Designing an antibody Fv against a peptidoglycan binding-like domain

Target sequence: MPCRPGSGPVEVCDGPPIRSNLRRGDNNDQVKTLQCTLKTYYGADLEVDGDFGRGTQAAVRAFQKKNGLSADGVVGNKTLEALL

Starting design: VH: EVQLQQSGPELVQPGASVKISCKTSGYTGTYKYYHWVKQSHGKSLEWIGGIDVEDDKASYKQSFKDKATLTVDKSSSTAYMELNSLTSEDSAVYYCATGSFAYWGQGTLVTVSA VL: DILLTQSPAILSVSPGERVSFSCRASQSVINRLHWFQQRINGSPRLLIEYASILKSGIPSRFSGSGSGTDFTLTINSVESEDIADYYCQQDESEVYTFGSGTKLEIK

Modelled complex:
Amino acid sequence: MPCRPGSGPVEVCDGPPIRSNLRRGDNNDQVKTLQCTLKTYYGADLEVDGDFGRGTQAAVRAFQKKNGLSADGVVGNKTLEALL
Amino acid sequence: EVQLQQSGPELVQPGASVKISCKTSGYTGTYKYYHWVKQSHGKSLEWIGGIDVEDDKASYKQSFKDKATLTVDKSSSTAYMELNSLTSEDSAVYYCATGSFAYWGQGTLVTVSA
Amino acid sequence: DILLTQSPAILSVSPGERVSFSCRASQSVINRLHWFQQRINGSPRLLIEYASILKSGIPSRFSGSGSGTDFTLTINSVESEDIADYYCQQDESEVYTFGSGTKLEIK
């Protein structure tokens, strides 16, 4: 699911809501939403392909470090709350 | 449309090895993880292992660690599983899958003669 | 390894009936419980991810619920094309496991 240019801050990434417990190896539309969110709102250099690989893991870990979270690369509830 | 095409059926003697291929087509990118699954006649599915395409690292269910070897050729979008030292207990259909199990191959029947 | 116990082994129902499939995990898999359909001579087909998320292209008569250790797949009005084996699968642990399966038969 591609990331869309925003008409405003609330409508930039189009796709299903990110559910918790996404991690490396996952491939689905929620991962696309995650990648778009990290790219658009947090400056990650990511392809929005829906495939949670090394690049997505690194971006999640970097986000986690910046927000004082355990940098495990897993988008659990705490990471999801911080993304919002 | 994404398709996984597996190599054809194998009829082999005990002690032999087989190498099953799983080629992905219909996708312009590359999938980052492939899985392999065993299904014995009339039985449930059993995960054998998976391989991460980006670092070429495989993980295995313990019971398959000395039985299966997983490799991948990124340039051809083809995953491979080699099964060694075959016995009649290895007779099964073997599937590959990618995209978090959204896409499955058609299965490869391996028959080990008694 | 996490054991997934499916019950019953066989469900026999009439077309149009509502049917539910049970899957119980030996330890919590949080929400990483997925459901598959396998028709005779076919490959498995992913129906539901993360306990409740219906995959694109799967009919809306399928739904899933549950978390932790107890999970349910439901078909709210069974059709003849739903004759198949149904499997749950977890990938919470590093070693993935499948349930023993439930066979759906139509009277």

The target is a peptidoglycan binding-like domain-containing protein from Hyphomicrobiaceae, possibly just one domain of it. All structures and outcomes here are computed predictions, and none comes from an experiment. Residues are numbered sequentially along each chain, not by an antibody scheme.

The site is polar and rich in charges. The light chain meets target Arg19, Asn21, Arg23 and Asp26. The heavy chain meets target Arg24, Gly25 and Asn27, along with a second stretch from Asp49 to Arg54. The starting design is the first running best.

Trial 1. Problem: Is the heavy-chain Val53 to Thr variant predicted to be the better binder? Solution: Yes, it is predicted to be better and becomes the running best. Neither side chain at this CDR-H2 position holds a contact with the target. Elsewhere, heavy-chain Tyr33 gains packing and a hydrogen bond with target Arg24, while heavy-chain Asp55 loses its salt bridge to that arginine. The benefit seems indirect, and its cause is unclear.

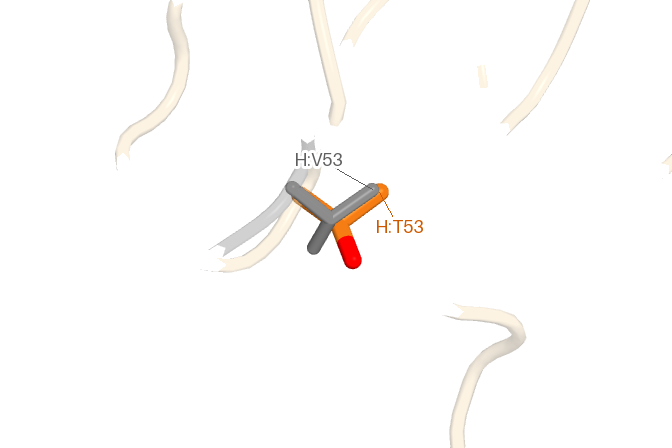
Heavy-chain Val53 to Thr, with the old side chain gray and the new one orange; target residues, blue in close-ups, are too distant to appear here. In every panel, a dashed line is a polar contact in that particular model; the discussion ignores those that don't recur across predictions.

Trial 2. Problem: How does light-chain Asn31 to Arg alter the interaction with the target? Solution: The predicted interaction is greatly diminished. In CDR-L1, Asn31 grazes target Arg19, Ser20 and Asn21, whereas arginine finds no lasting partner. The binder shifts, and heavy-chain Tyr33 loses its hold on target Arg24 and Gly25. A long, positive side chain may be unwelcome near target Arg19.

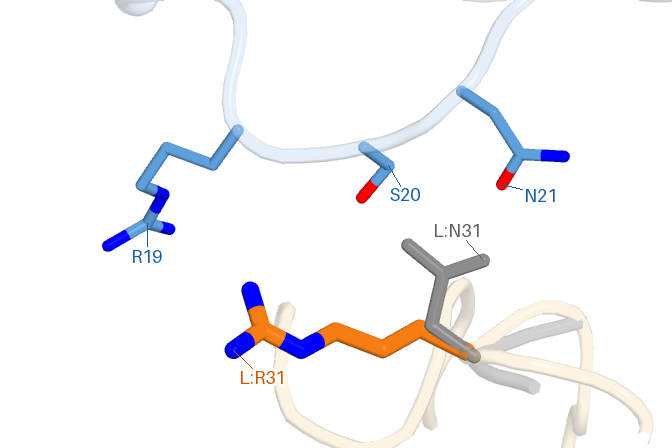
Light-chain Asn31 to Arg, with target Arg19, Ser20 and Asn21.

Trial 3. Problem: Is heavy-chain Thr98 to Ile a gain-of-affinity replacement? Solution: No, predicted affinity falls sharply. In CDR-H3, Thr98 brushes target Asn27, and isoleucine loses that touch. Heavy-chain Lys32 gives up its bonds to target Asp49 and Asp51, while heavy-chain Thr30 and Tyr31 pick up contacts on the same loop. The larger, nonpolar side chain probably forces a poorer arrangement of CDR-H1.

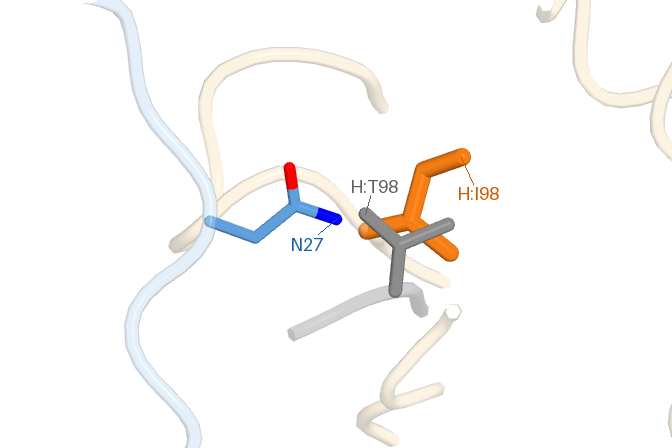
Heavy-chain Thr98 to Ile, with target Asn27.

Trial 4. Problem: Does the heavy-chain Asp52 to Trp variant outperform the running best at binding? Solution: No, it is predicted to underperform badly. In CDR-H2, Asp52 forms a salt bridge with target Arg24. With tryptophan the binder docks differently, and the ring rests against target Gly15 and Lys32. Lost charge and added bulk may both contribute.

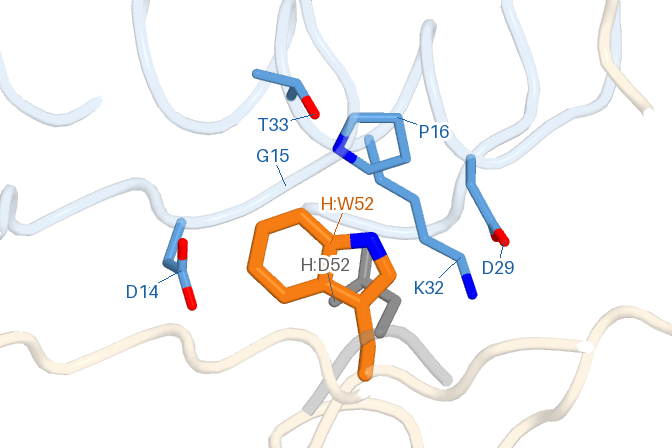
Heavy-chain Asp52 to Trp, with the old binder overlaid on the new pose near target Gly15, Lys32 and their neighbors.

Trial 5. Problem: Is the heavy-chain Gly99 to Thr variant predicted to be the better binder? Solution: No, it is predicted to be far worse. In CDR-H3, Gly99 lightly touches target Gly25 and Asn27. Threonine presses against target Gly25, Asp26, Asn27 and Asp51 and hydrogen-bonds to the last, while light-chain Tyr50 loses a hydrogen bond to target Asn28. The extra contacts may reflect crowding in a space suited to glycine.

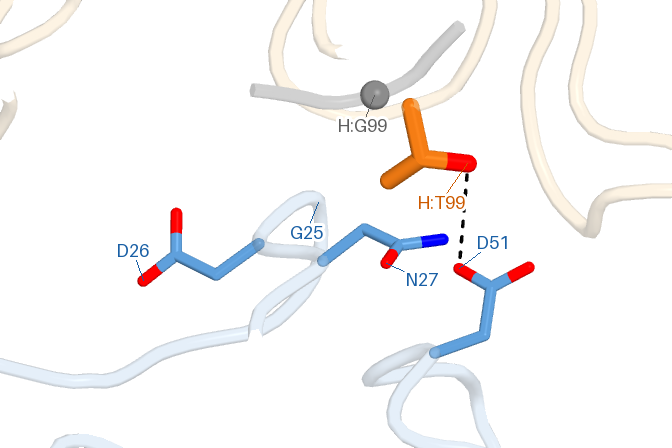
Heavy-chain Gly99 to Thr, with target Gly25, Asp26, Asn27 and Asp51.

Trial 6. Problem: How does heavy-chain Tyr33 to Asn alter the interaction? Solution: The predicted interaction is enhanced, and Asn33 joins heavy-chain Thr53 in the running best. The CDR-H1 tyrosine lies against target Arg24 and Gly25 and hydrogen-bonds to the arginine, whereas asparagine only skims Gly25. These contacts do not explain the gain, though a smaller, neutral side chain may fit more easily.

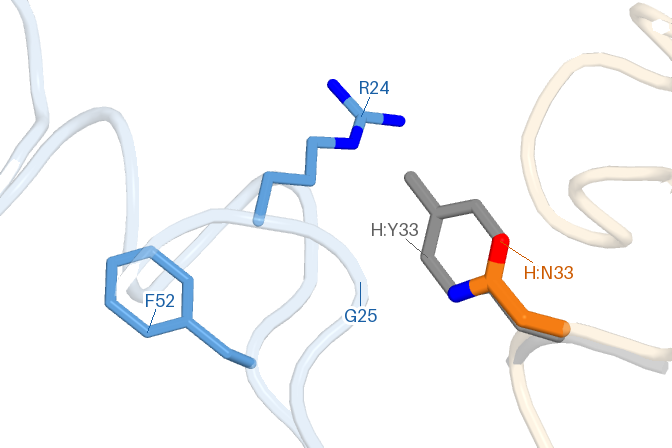
Heavy-chain Tyr33 to Asn, with target Arg24, Gly25 and Phe52.

Trial 7. Problem: Is light-chain Arg32 to Leu a gain-of-affinity replacement? Solution: No, it greatly reduces predicted affinity. This CDR-L1 arginine forms a salt bridge with target Asp26, hydrogen-bonds to the backbone of target Asn21, and lies against target Arg23 despite their like charges. The leucine variant cannot be placed reliably on the target, plausibly because its side chain can make neither polar link.

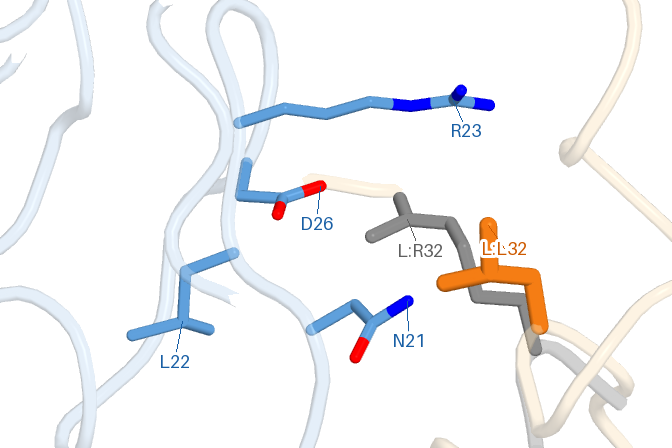
Light-chain Arg32 to Leu, with target Asn21, Leu22, Arg23 and Asp26.

Trial 8. Problem: Does the heavy-chain Lys32 to Ser variant outperform the running best? Solution: No, its computed binding is much poorer. In CDR-H1, Lys32 forms a salt bridge with target Asp49 and both packs against and hydrogen-bonds to target Asp51. Serine still hydrogen-bonds to Asp51 but loses the bridge and the packing. Heavy-chain Tyr31 gains contact with target Asn27, which apparently cannot make up for lysine's reach and charge.

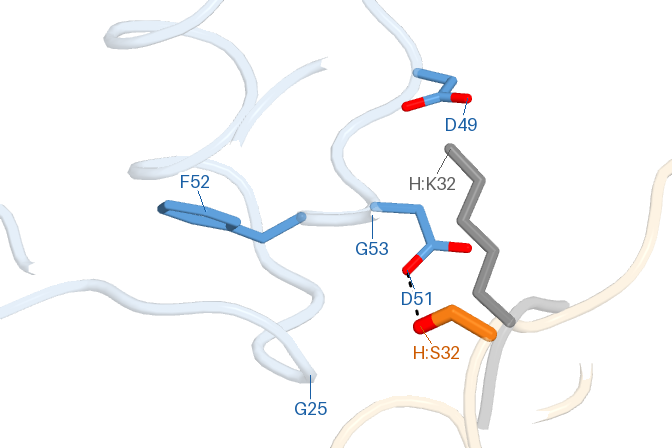
Heavy-chain Lys32 to Ser, with target Asp49, Asp51 and nearby residues.

Trial 9. Problem: Is the light-chain Glu92 to Gln variant predicted to be the better binder? Solution: No, it is predicted to be comparable, so Glu92 stays. Both residues hydrogen-bond to target Arg23 through the CDR-L3 backbone, but only glutamate adds a salt bridge. That bridge therefore seems to contribute little.

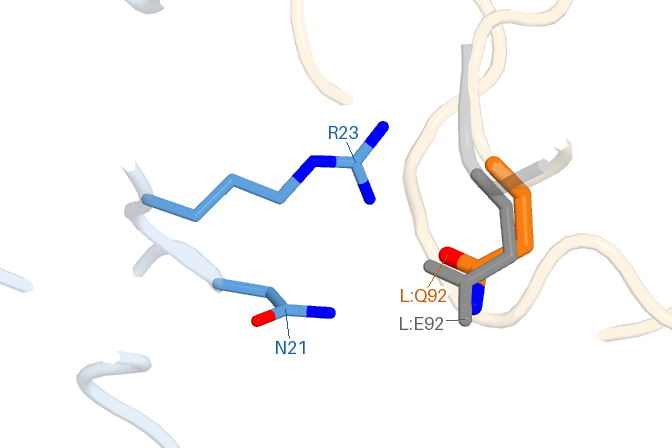
Light-chain Glu92 to Gln, with target Asn21 and Arg23.

Trial 10. Problem: How does heavy-chain Asn33 to Asp alter the interaction? Solution: The modelled interaction is greatly diminished. Both residues just reach target Gly25, but neighboring heavy-chain Lys32 loses its salt bridge to target Asp49 and a hydrogen bond to the backbone of target Asp51. New packing of heavy-chain Tyr31 on target Asn27 and light-chain Glu49 on target Asn28 does not compensate. Since size hardly changes, the likely cause is negative charge near the target's acidic loop.

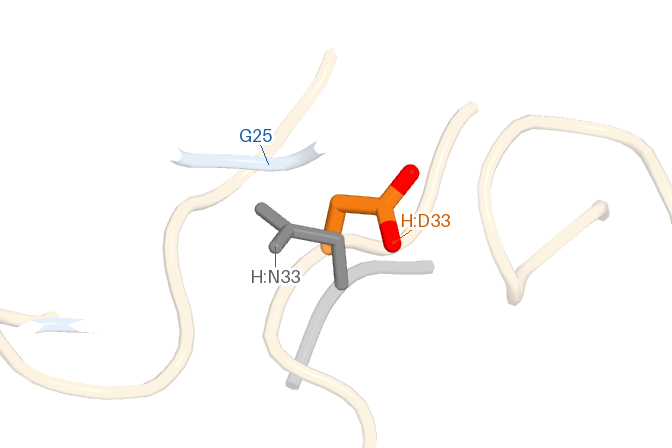
Heavy-chain Asn33 to Asp, with target Gly25.

Trial 11. Problem: Is light-chain Glu49 to Thr a gain-of-affinity replacement? Solution: No, it reduces predicted affinity. This framework glutamate makes glancing contact with target Asn28, and the shorter threonine keeps none. So faint a contact does not fully explain the loss.

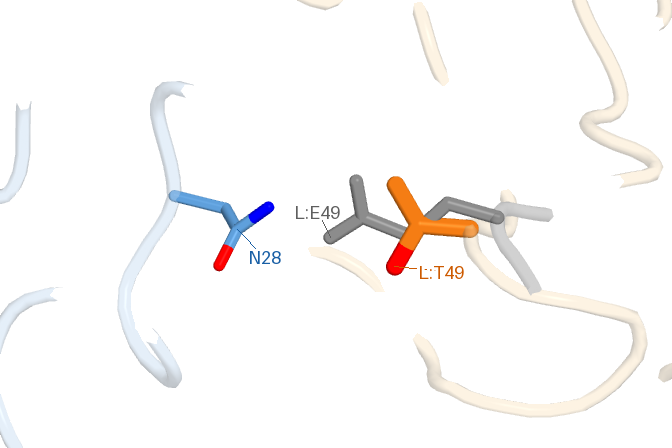
Light-chain Glu49 to Thr, with target Asn28.

Trial 12. Problem: Does the heavy-chain Tyr27 to Asn variant outperform the running best? Solution: No, it is expected to underperform. Tyr27 grazes target Asp49, while asparagine has no persistent target contact. The ring may help shape CDR-H1, where it sits, but the contacts leave the reason open.

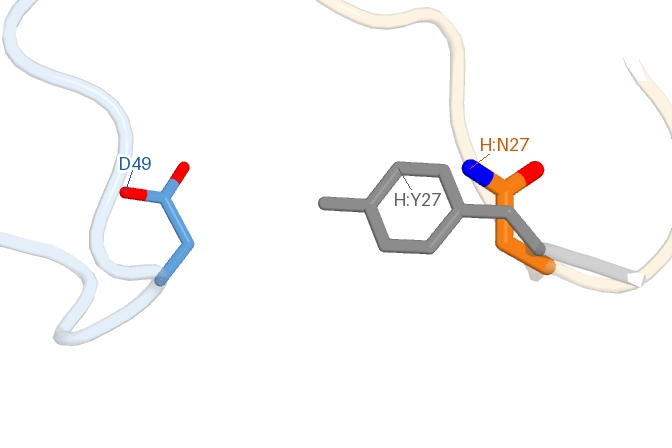
Heavy-chain Tyr27 to Asn, with target Asp49.

Trial 13. Problem: Is the heavy-chain Asp52 to Tyr variant predicted to be the better binder? Solution: No, it is predicted to be far worse. Tyrosine rests against target Arg24 but cannot form aspartate's salt bridge. Together with the tryptophan result, this suggests that a small acid suits the position better than an aromatic ring.

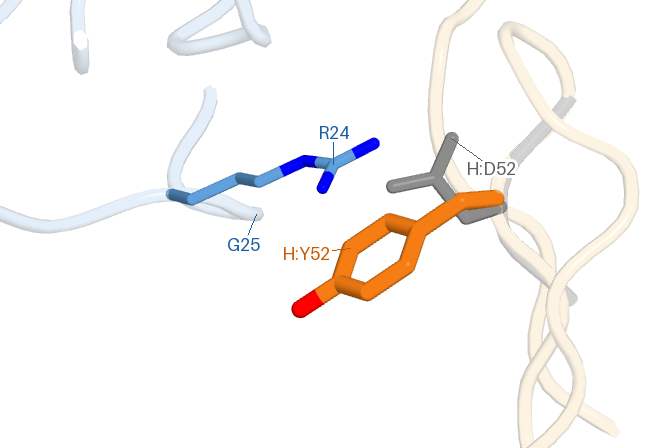
Heavy-chain Asp52 to Tyr, with target Arg24 and Gly25.

Trial 14. Problem: How does light-chain Tyr50 to Arg alter the interaction? Solution: The predicted interaction is diminished. In CDR-L2, Tyr50 lies against target Ser20 and hydrogen-bonds to target Asp26 and Asn28. Arginine instead touches target Leu22 and hydrogen-bonds to target Gln30 and the backbone of target Arg19 and Ser20, while light-chain Glu49 engages target Asn28. These new links appear to be worth less than those of the rigid ring and its hydroxyl.

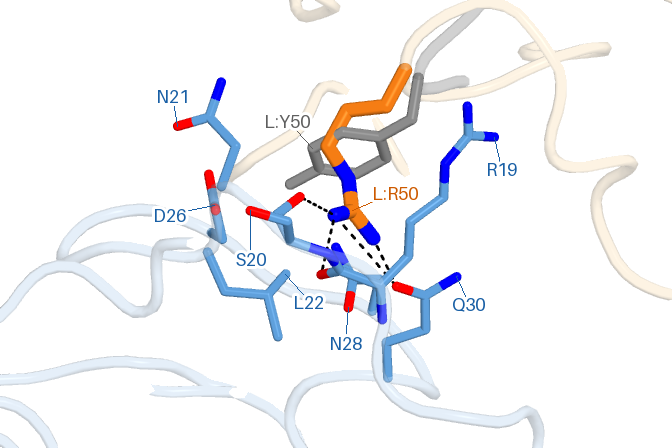
Light-chain Tyr50 to Arg, with target residues including Arg19, Ser20, Leu22, Asp26, Asn28 and Gln30.

Trial 15. Problem: With heavy-chain Asn33 now in place, is heavy-chain Gly99 to Thr a gain-of-affinity replacement? Solution: No, predicted affinity again drops steeply. Glycine only brushes target Asn27, whereas threonine pushes against target Gly25, Asp26 and Asn27. The same result in both backgrounds supports the idea that there is little room here.

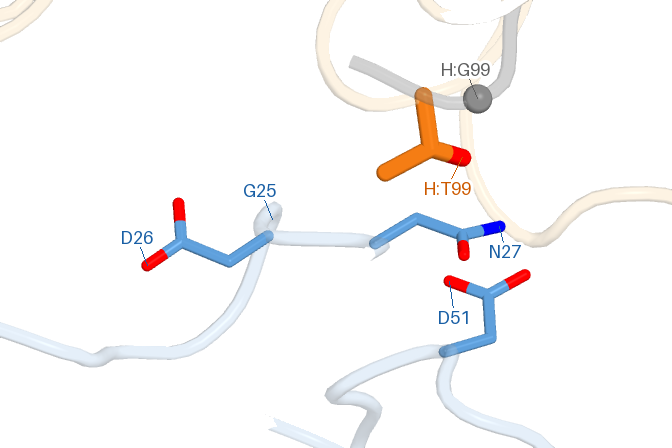
Heavy-chain Gly99 to Thr, with target Gly25, Asp26, Asn27 and Asp51.

The overall best design carries heavy-chain Val53 to Thr and Tyr33 to Asn. It is predicted to bind far better than the start, with a confidently modelled interface.

Final design: VH: EVQLQQSGPELVQPGASVKISCKTSGYTGTYKNYHWVKQSHGKSLEWIGGIDTEDDKASYKQSFKDKATLTVDKSSSTAYMELNSLTSEDSAVYYCATGSFAYWGQGTLVTVSA VL: DILLTQSPAILSVSPGERVSFSCRASQSVINRLHWFQQRINGSPRLLIEYASILKSGIPSRFSGSGSGTDFTLTINSVESEDIADYYCQQDESEVYTFGSGTKLEIK

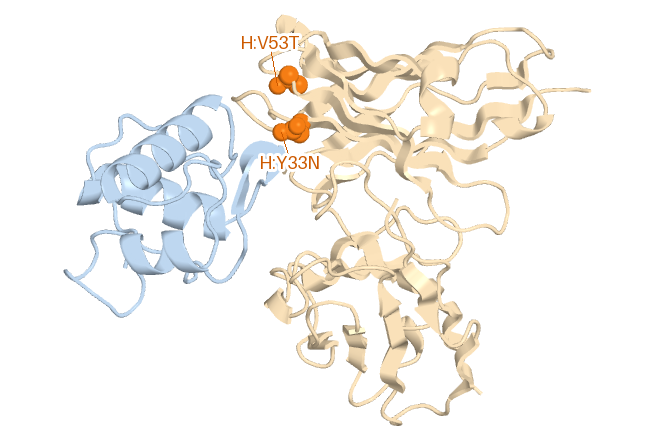
The final complex, with the target pale blue, the binder pale orange, and the changed side chains, heavy-chain Asn33 and Thr53, as orange spheres.

For this target, the predictions favor well-placed charges and hydrogen bonds. They call for a small acid at heavy-chain 52 facing target Arg24, and for long, positive side chains at heavy-chain 32 and light-chain 32 facing target Asp49 and Asp26, respectively. Tyrosine suits light-chain 50, where it links target Asp26 and Asn28. Heavy-chain Glu54, Asp55 and Ser100 and light-chain Ser52, Ile53 and Asp91 also line the interface but are untested, while the charge at light-chain 92 appears optional.

Around these contacts, the predictions favor small, neutral, polar residues at heavy-chain 33 and 53, and keeping heavy-chain Tyr27 and light-chain Glu49. They argue against added bulk at heavy-chain 98 or 99, aromatic rings at heavy-chain 52, an acid at heavy-chain 33, and arginine at light-chain 31 or 50.